The target is a SpoIIAA-like protein from Sinomicrobium.

Target sequence: MPKKIKLDFGYLEFYENYVISEINEGVHMVIEQQDLLLSLCKENFQDRPFGYISHRIYSYSVDPFTYLELEKIDNFIAIAVVVSTTAQRLSSRIEELFCKKPFQFFYNLENARSWIDSTIRTADIPKN

Starting minibinder: MKVYTEGDIIKIEMSFEQLEEAIKFLLKNYRKQIKKLYVQPSADKVILSFELFGKKYELIVNVN

Co-folded model of the target and the binder:
Amino acid sequence: MPKKIKLDFGYLEFYENYVISEINEGVHMVIEQQDLLLSLCKENFQDRPFGYISHRIYSYSVDPFTYLELEKIDNFIAIAVVVSTTAQRLSSRIEELFCKKPFQFFYNLENARSWIDSTIRTADIPKN
Amino acid sequence: MKVYTEGDIIKIEMSFEQLEEAIKFLLKNYRKQIKKLYVQPSADKVILSFELFGKKYELIVNVN
């Protein structure tokens, strides 16, 4: 059973190697929210490789500079964004310009889960 | 490209490709001066909003 956390601005479900977020309608995602999310990820994953799935059920705004800070987190491997509209996909493409970690878009949650799991496993394979 | 104002906000409608070019230009030249940067989807548009040198901007891509 996944660990579930309700926040003032959204909802998180923690799995073995990834977390799924659902951010509330009308939220402005800035560094303060990201710092809280990252602290919860640190608590749950410690130093284990992990991924993040942003399940975009609602419309909210993002400060894309927050993605620049993710570069320094070695065990944060990849982010998947699950979108349902063209506008959501385009806004996510803008966010991708600020993110140096693997970043991928999906139209359904199950494909995002599969991609995150595969990406984490590939990142753990030593290159000869 | 359509440029107009609403209140104290300078609004610029553009293609997505023009928005990508604008973002790369802003990051190359004005990264530290950009304030209150947000990207937000809506039903029929994507809006990048920010403040630069005391002026408020919205770069708008219409979806459709």

Every structure and verdict here comes from computed predictions of the interface, and no affinity has been measured.

## Round 1: F16W and L37Y

F16W with L37Y leaves the binder's predicted hold on the target far looser than that of the starting design, which stays the incumbent. In helix 1, Trp16 keeps the target's Arg93 and Ile94 but loses Leu90, while Tyr37, in a loop, meets the same target residues as leucine: Pro64, Phe65 and Phe98. Some contacts form elsewhere, but the binder's Pro41 loses its backbone hydrogen bond to target Ser59 and its contact with Gln88. The added bulk may shift the binder, though neither substitution can be blamed alone.

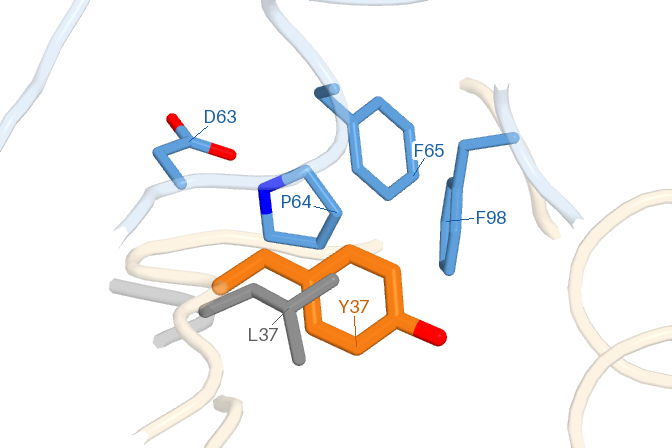
L37Y beside target Asp63, Pro64, Phe65 and Phe98, with the old side chain gray, the new one orange and the target's residues blue. Throughout, dashed lines are the polar contacts of just the one model drawn; only those that persist from model to model count as bonds in the text.

## Round 2: Y38H and V39L

With Y38H and V39L present in strand 3, the binder's hold is predicted to tighten, and this becomes the incumbent. Leu39 keeps valine's backbone hydrogen bond with target Val62 and its packing against Val62, Ser91, Ile94 and Glu95, and also reaches Pro64. His38 trades the target's Val30 and Ser61 for His28. Leucine plausibly fills its pocket better, but histidine may share the credit.

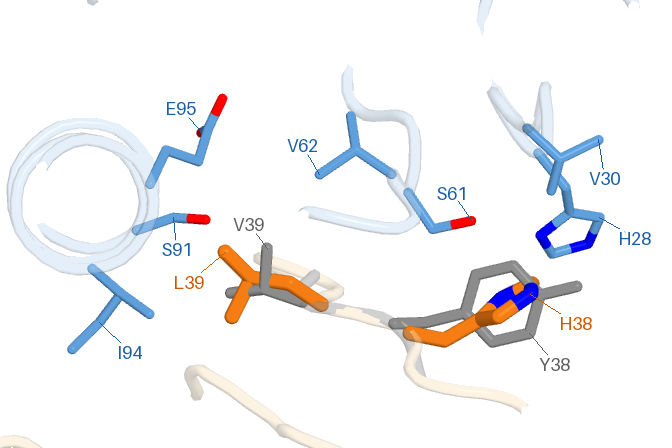
V39L and Y38H among target His28, Val30, Ser61, Val62, Ser91, Ile94 and Glu95.

## Round 3: H38K and S42T

Computed affinity following H38K and S42T turns out higher, so both carry forward. Lys38 still lies against target His28 and regains Ser61, perhaps because a long, flexible chain can span the two. Thr42, in a loop, only grazes target Ser59 and Ala87, as serine does. The contacts point toward lysine, although no variant separates the pair.

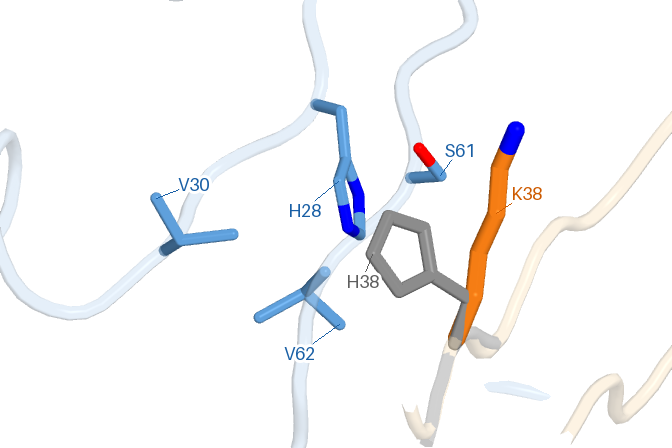
H38K with target His28, Val30, Ser61 and Val62.

## Round 4: I34L and Q40M

Swap in I34L and Q40M, and the design is expected to bind much like the incumbent, which stays. Loop residue 34 rests on target Phe65 either way. On strand 3, Met40 extends glutamine's contact with target Ser61 to Ser59 and Tyr60, while the binder's Pro41 loses its hydrogen bond to Ser59. These changes may cancel, or may simply matter little.

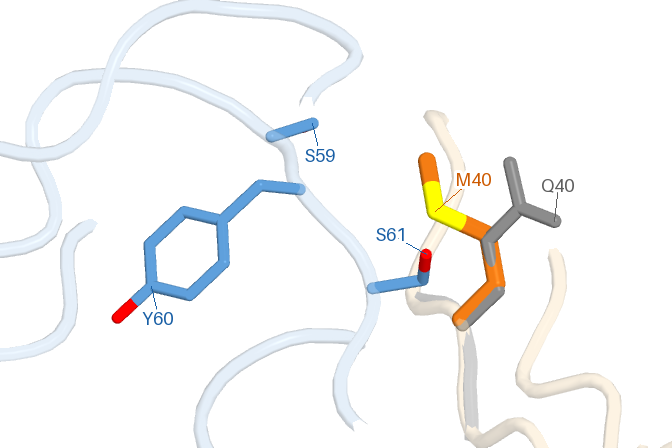
Q40M alongside target Ser59, Tyr60 and Ser61.

## Round 5: R31K and Q40K

R31K and Q40K in the binder: predicted to be on par with the incumbent, and not kept. Like arginine, Lys31 only brushes target Phe65 and Leu68 from its loop, and Lys40 takes over glutamine's contact with target Ser61. The new charge at position 40 finds no acidic partner, which may be why it adds nothing.

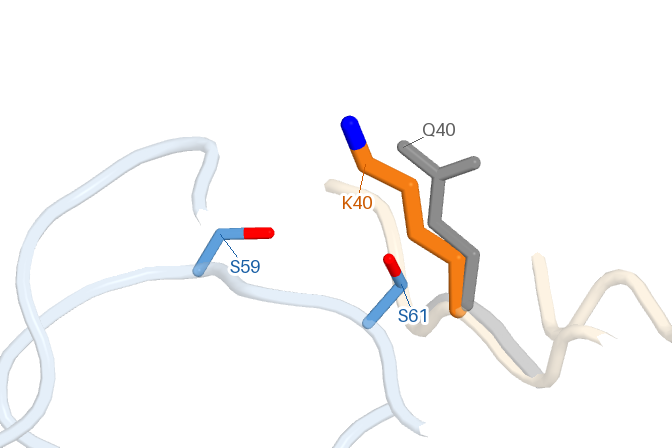
Q40K near target Ser59 and Ser61.

## Round 6: R31K

Following R31K alone, the modelled binder holds the target about as strongly as before, and arginine stays. Both side chains are long and positive, and both merely skim target Phe65 and Leu68. This suggests that the previous round hides no trade-off between its substitutions.

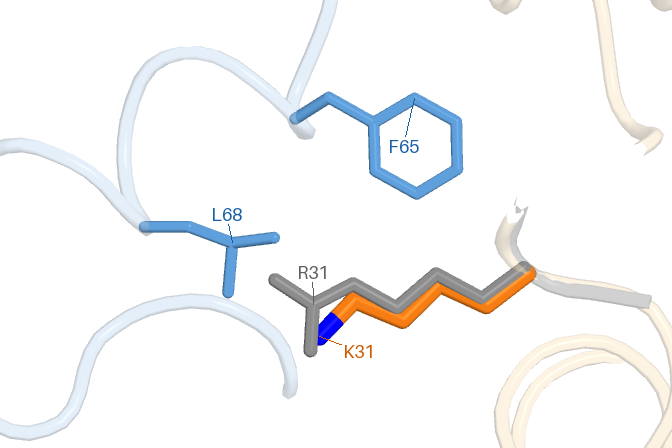
R31K next to target Phe65 and Leu68.

## Round 7: F16L and R31K

F16L with R31K leaves the predicted hold about where it is, and the incumbent stands. Leu16 covers the same target residues as phenylalanine, namely Leu90, Arg93 and Ile94. Lys31 remains marginal, and the binder's Glu20 picks up target Leu97. Position 16 apparently needs no aromatic ring if a nonpolar side chain still covers this patch.

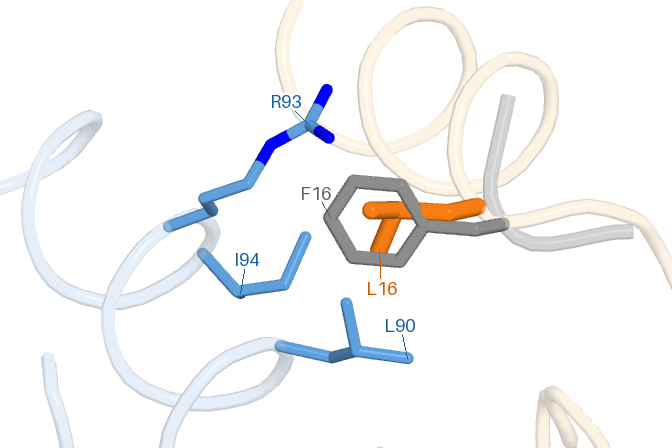
F16L against target Leu90, Arg93 and Ile94.

## Round 8: I34L

With only I34L present, the binder's grip is expected to hold steady, so isoleucine remains. The two isomers offer similar nonpolar surface to target Phe65, and that ring seems indifferent to where the side chain branches.

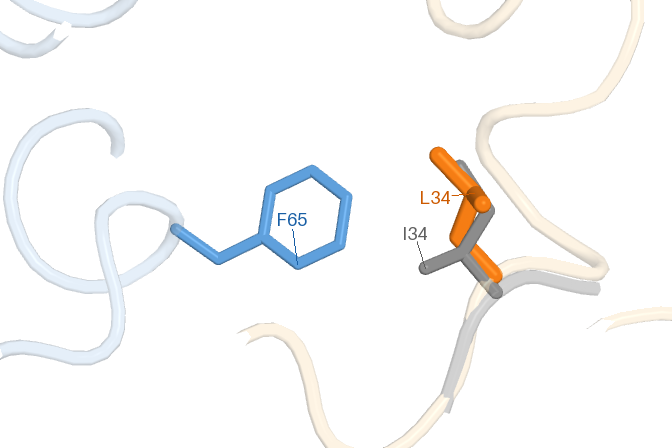
I34L beside target Phe65.

## Round 9: I23T

Predicted affinity after I23T comes out higher, giving a new incumbent. In helix 1, Thr23 retains isoleucine's contacts with target Ile94 and Phe98 and adds Leu97, which the binder's Lys24 now touches too. A polar residue is an unusual fit for such a hydrophobic patch, and its hydroxyl shows no hydrogen bond to the target. A reasonable inference is that the smaller side chain lets the two helices settle together.

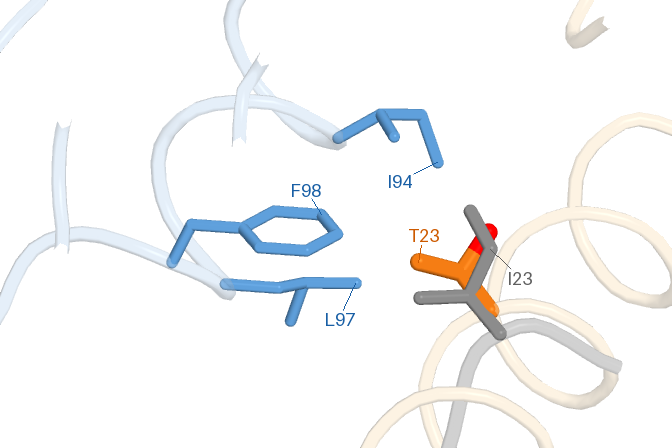
I23T facing target Ile94, Leu97 and Phe98.

## Round 10: R31I and K38W

Swap in R31I and K38W, and the design ends up a weaker binder by prediction, so both are dropped. The incumbent's Arg31 now leans on target Phe65 and Leu68, whereas Ile31 reaches only Phe65. Trp38 adds target Val30 and Val62 to lysine's contacts, but the binder's Pro41 loses its hydrogen bond to target Ser59.

The large indole may push strand 3 out of position despite touching more of the target. Neither substitution is tested alone, though, and the same bond disappears in round 4 without a net penalty.

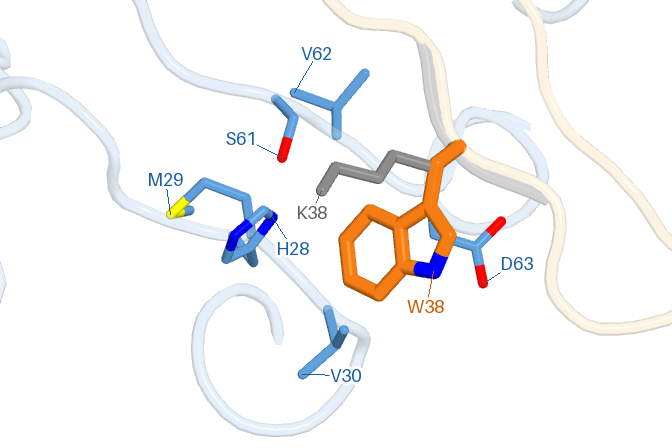
K38W with target His28, Met29, Val30, Ser61, Val62 and Asp63.

## Round 11: L27Y and I34W

L27Y and I34W together: computed to be roughly level with the incumbent, which remains. In helix 1, Tyr27 adds target Phe65 and Leu68 to leucine's contact with Phe98, and Trp34 touches Phe98 as well as Phe65. Meanwhile the binder's Leu39 loses target Pro64. This region seems to have room for aromatic rings without rewarding them.

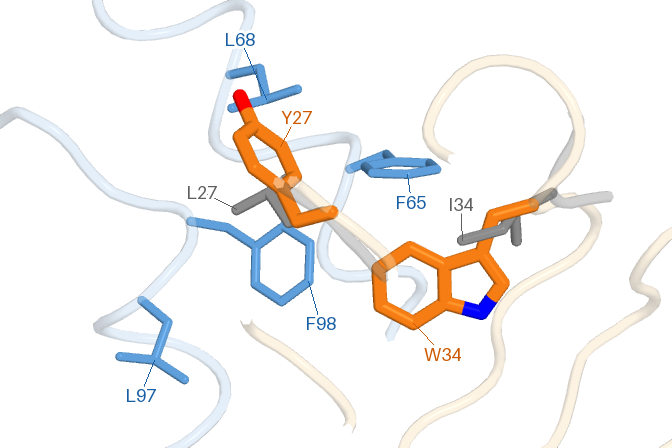
L27Y and I34W around target Phe65, Leu68, Leu97 and Phe98.

## Round 12: R31E

Following R31E, the design is predicted to bind about as strongly as before, and the substitution is set aside. Glu31 keeps target Phe65 and lets go of Leu68. Both neighbours are uncharged, which probably explains why reversing the charge matters so little.

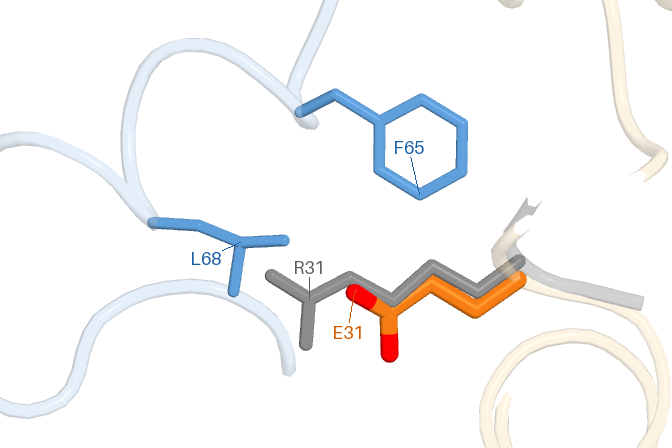
R31E near target Phe65 and Leu68.

## Round 13: T23V

T23V leaves the modelled hold essentially unchanged, so threonine stays. Valine has nearly the same shape, with a methyl in place of the hydroxyl, and likewise meets target Ile94, Leu97 and Phe98. This supports the idea that the gain in round 9 comes from being smaller than isoleucine, with polarity playing little part.

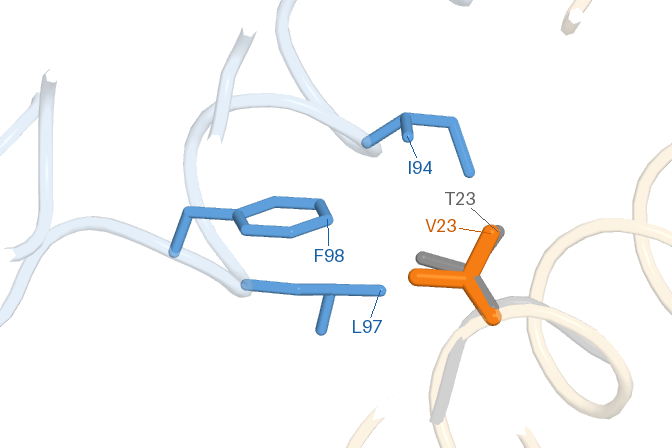
T23V against target Ile94, Leu97 and Phe98.

## Round 14: L39N and V63I

Once L39N and V63I are present, the binder's hold is predicted to loosen sharply, and neither is kept. Asn39 preserves the backbone bond with target Val62 and the contact with Pro64, and forms hydrogen bonds to Ser91 and Glu95. However, it gives up leucine's packing, notably on Val62 and Ile94. Loop residue Ile63 touches target Thr86 and Ala87 just as valine does.

Position 39 is therefore the likelier cause, though it is not isolated. Burying an amide strips away its water, and the new hydrogen bonds may not repay both that cost and the lost packing.

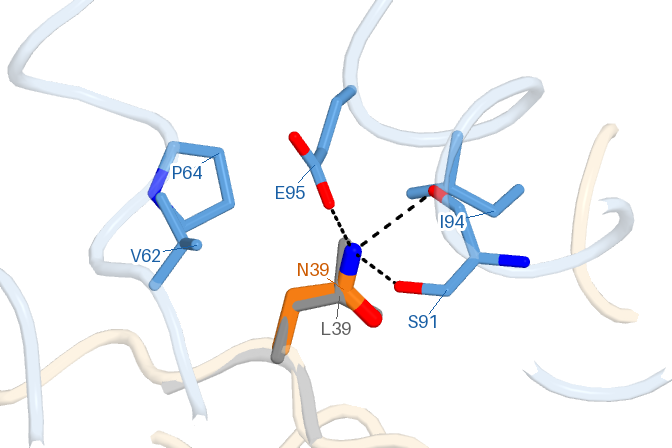
L39N among target Val62, Pro64, Ser91, Ile94 and Glu95.

## Round 15: L37A and P41D

Expected affinity following L37A and P41D turns out about the same, and the incumbent stays. Ala37 keeps target Phe65 but falls short of Pro64 and Phe98, and the binder's Leu39 stops packing against target Val62. On strand 3, Asp41 retains proline's contacts and adds a hydrogen bond to target Ser91. That bond might offset the lost packing, or both substitutions might be neutral.

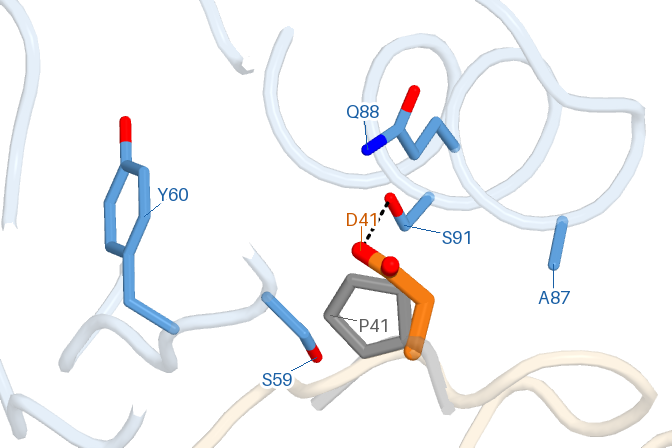
P41D with target Ser59, Tyr60, Ala87, Gln88 and Ser91.

## Round 16: R31G and K55G

Swap in R31G and K55G, and predicted binding ends up much like the incumbent's, so neither carries forward. Gly31 loses target Leu68 and hardly reaches Phe65, while position 55, on strand 5, has no lasting contact with the target either way. Both side chains look dispensable at the interface.

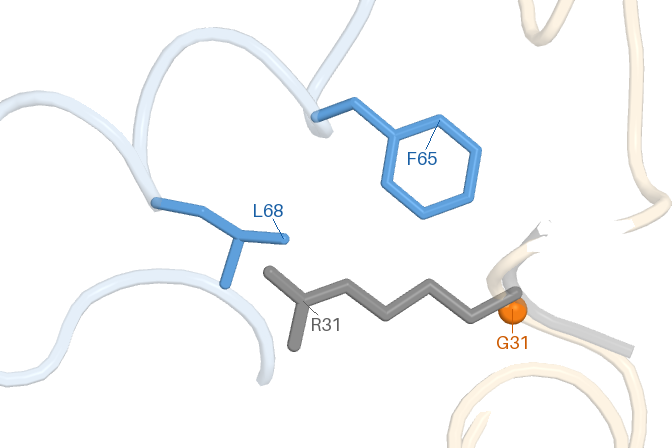
R31G beside target Phe65 and Leu68.

## Round 17: F16S and V46Q

F16S and V46Q in the binder: predicted to bind more poorly than the incumbent, and discarded. Ser16 keeps target Leu90 but loses Ile94 and Arg93, although the binder's Glu20 gains contact with the latter. On strand 4, Val46 sits against target Ala87 and Ser91, whereas Gln46 touches Leu90 and Ser91, hydrogen bonding to Ser91 and the Leu90 backbone. Polar bonds again seem a poor exchange for nonpolar cover, but either substitution could be responsible.

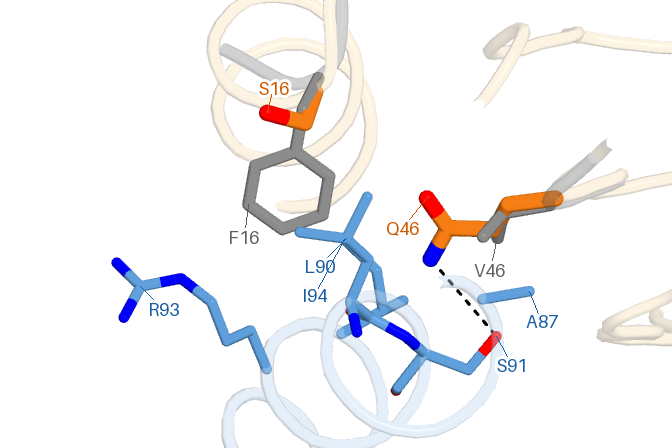
V46Q and F16S with target Ala87, Leu90, Ser91, Arg93 and Ile94.

## What this target wants

The best design overall is the incumbent from round 9. It carries I23T, Y38K, V39L and S42T, has a confidently modelled interface, and is predicted to bind far better than the start.

Final sequence: MKVYTEGDIIKIEMSFEQLEEATKFLLKNYRKQIKKLKLQPTADKVILSFELFGKKYELIVNVN

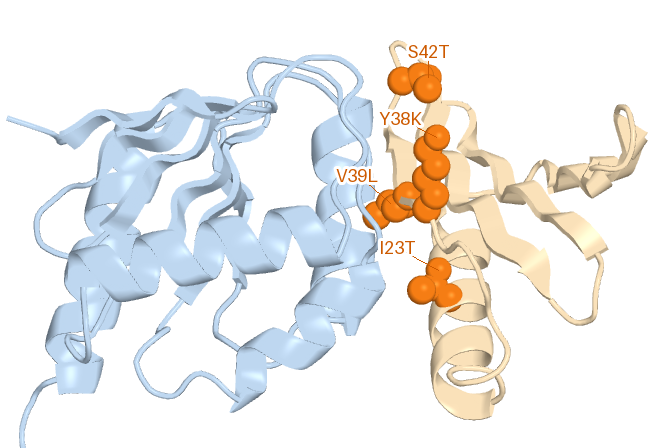
The whole final complex, with the target pale blue, the binder pale orange and the side chains that differ from the start as orange spheres.

The predictions favor a binder that anchors strand 3 through backbone hydrogen bonds, from Leu39 to target Val62 and from Pro41 to target Ser59, while helix 1 covers the target's Leu90, Ile94, Leu97 and Phe98. In the final model, the binder's Glu20 also forms a salt bridge with target Arg93.

On the binder, they favor a nonpolar leucine at 39, phenylalanine or leucine at 16, and a small branched residue, threonine or valine, at 23. Lysine at 38 and valine at 46 also appear suitable. Of these preferences, only the one at 23 rests on single substitutions. Binder positions 27, 34 and 37 cover target Phe65 and Phe98 with some latitude in size, and positions 31 and 40 accept varied side chains.

The changes to avoid, each seen only as part of a pair, are polar residues at binder positions 16, 39 and 46, tryptophan at 16 or 38, and tyrosine at 37. In these predictions, well-fitted nonpolar packing tends to count for more than extra bulk or extra hydrogen bonds.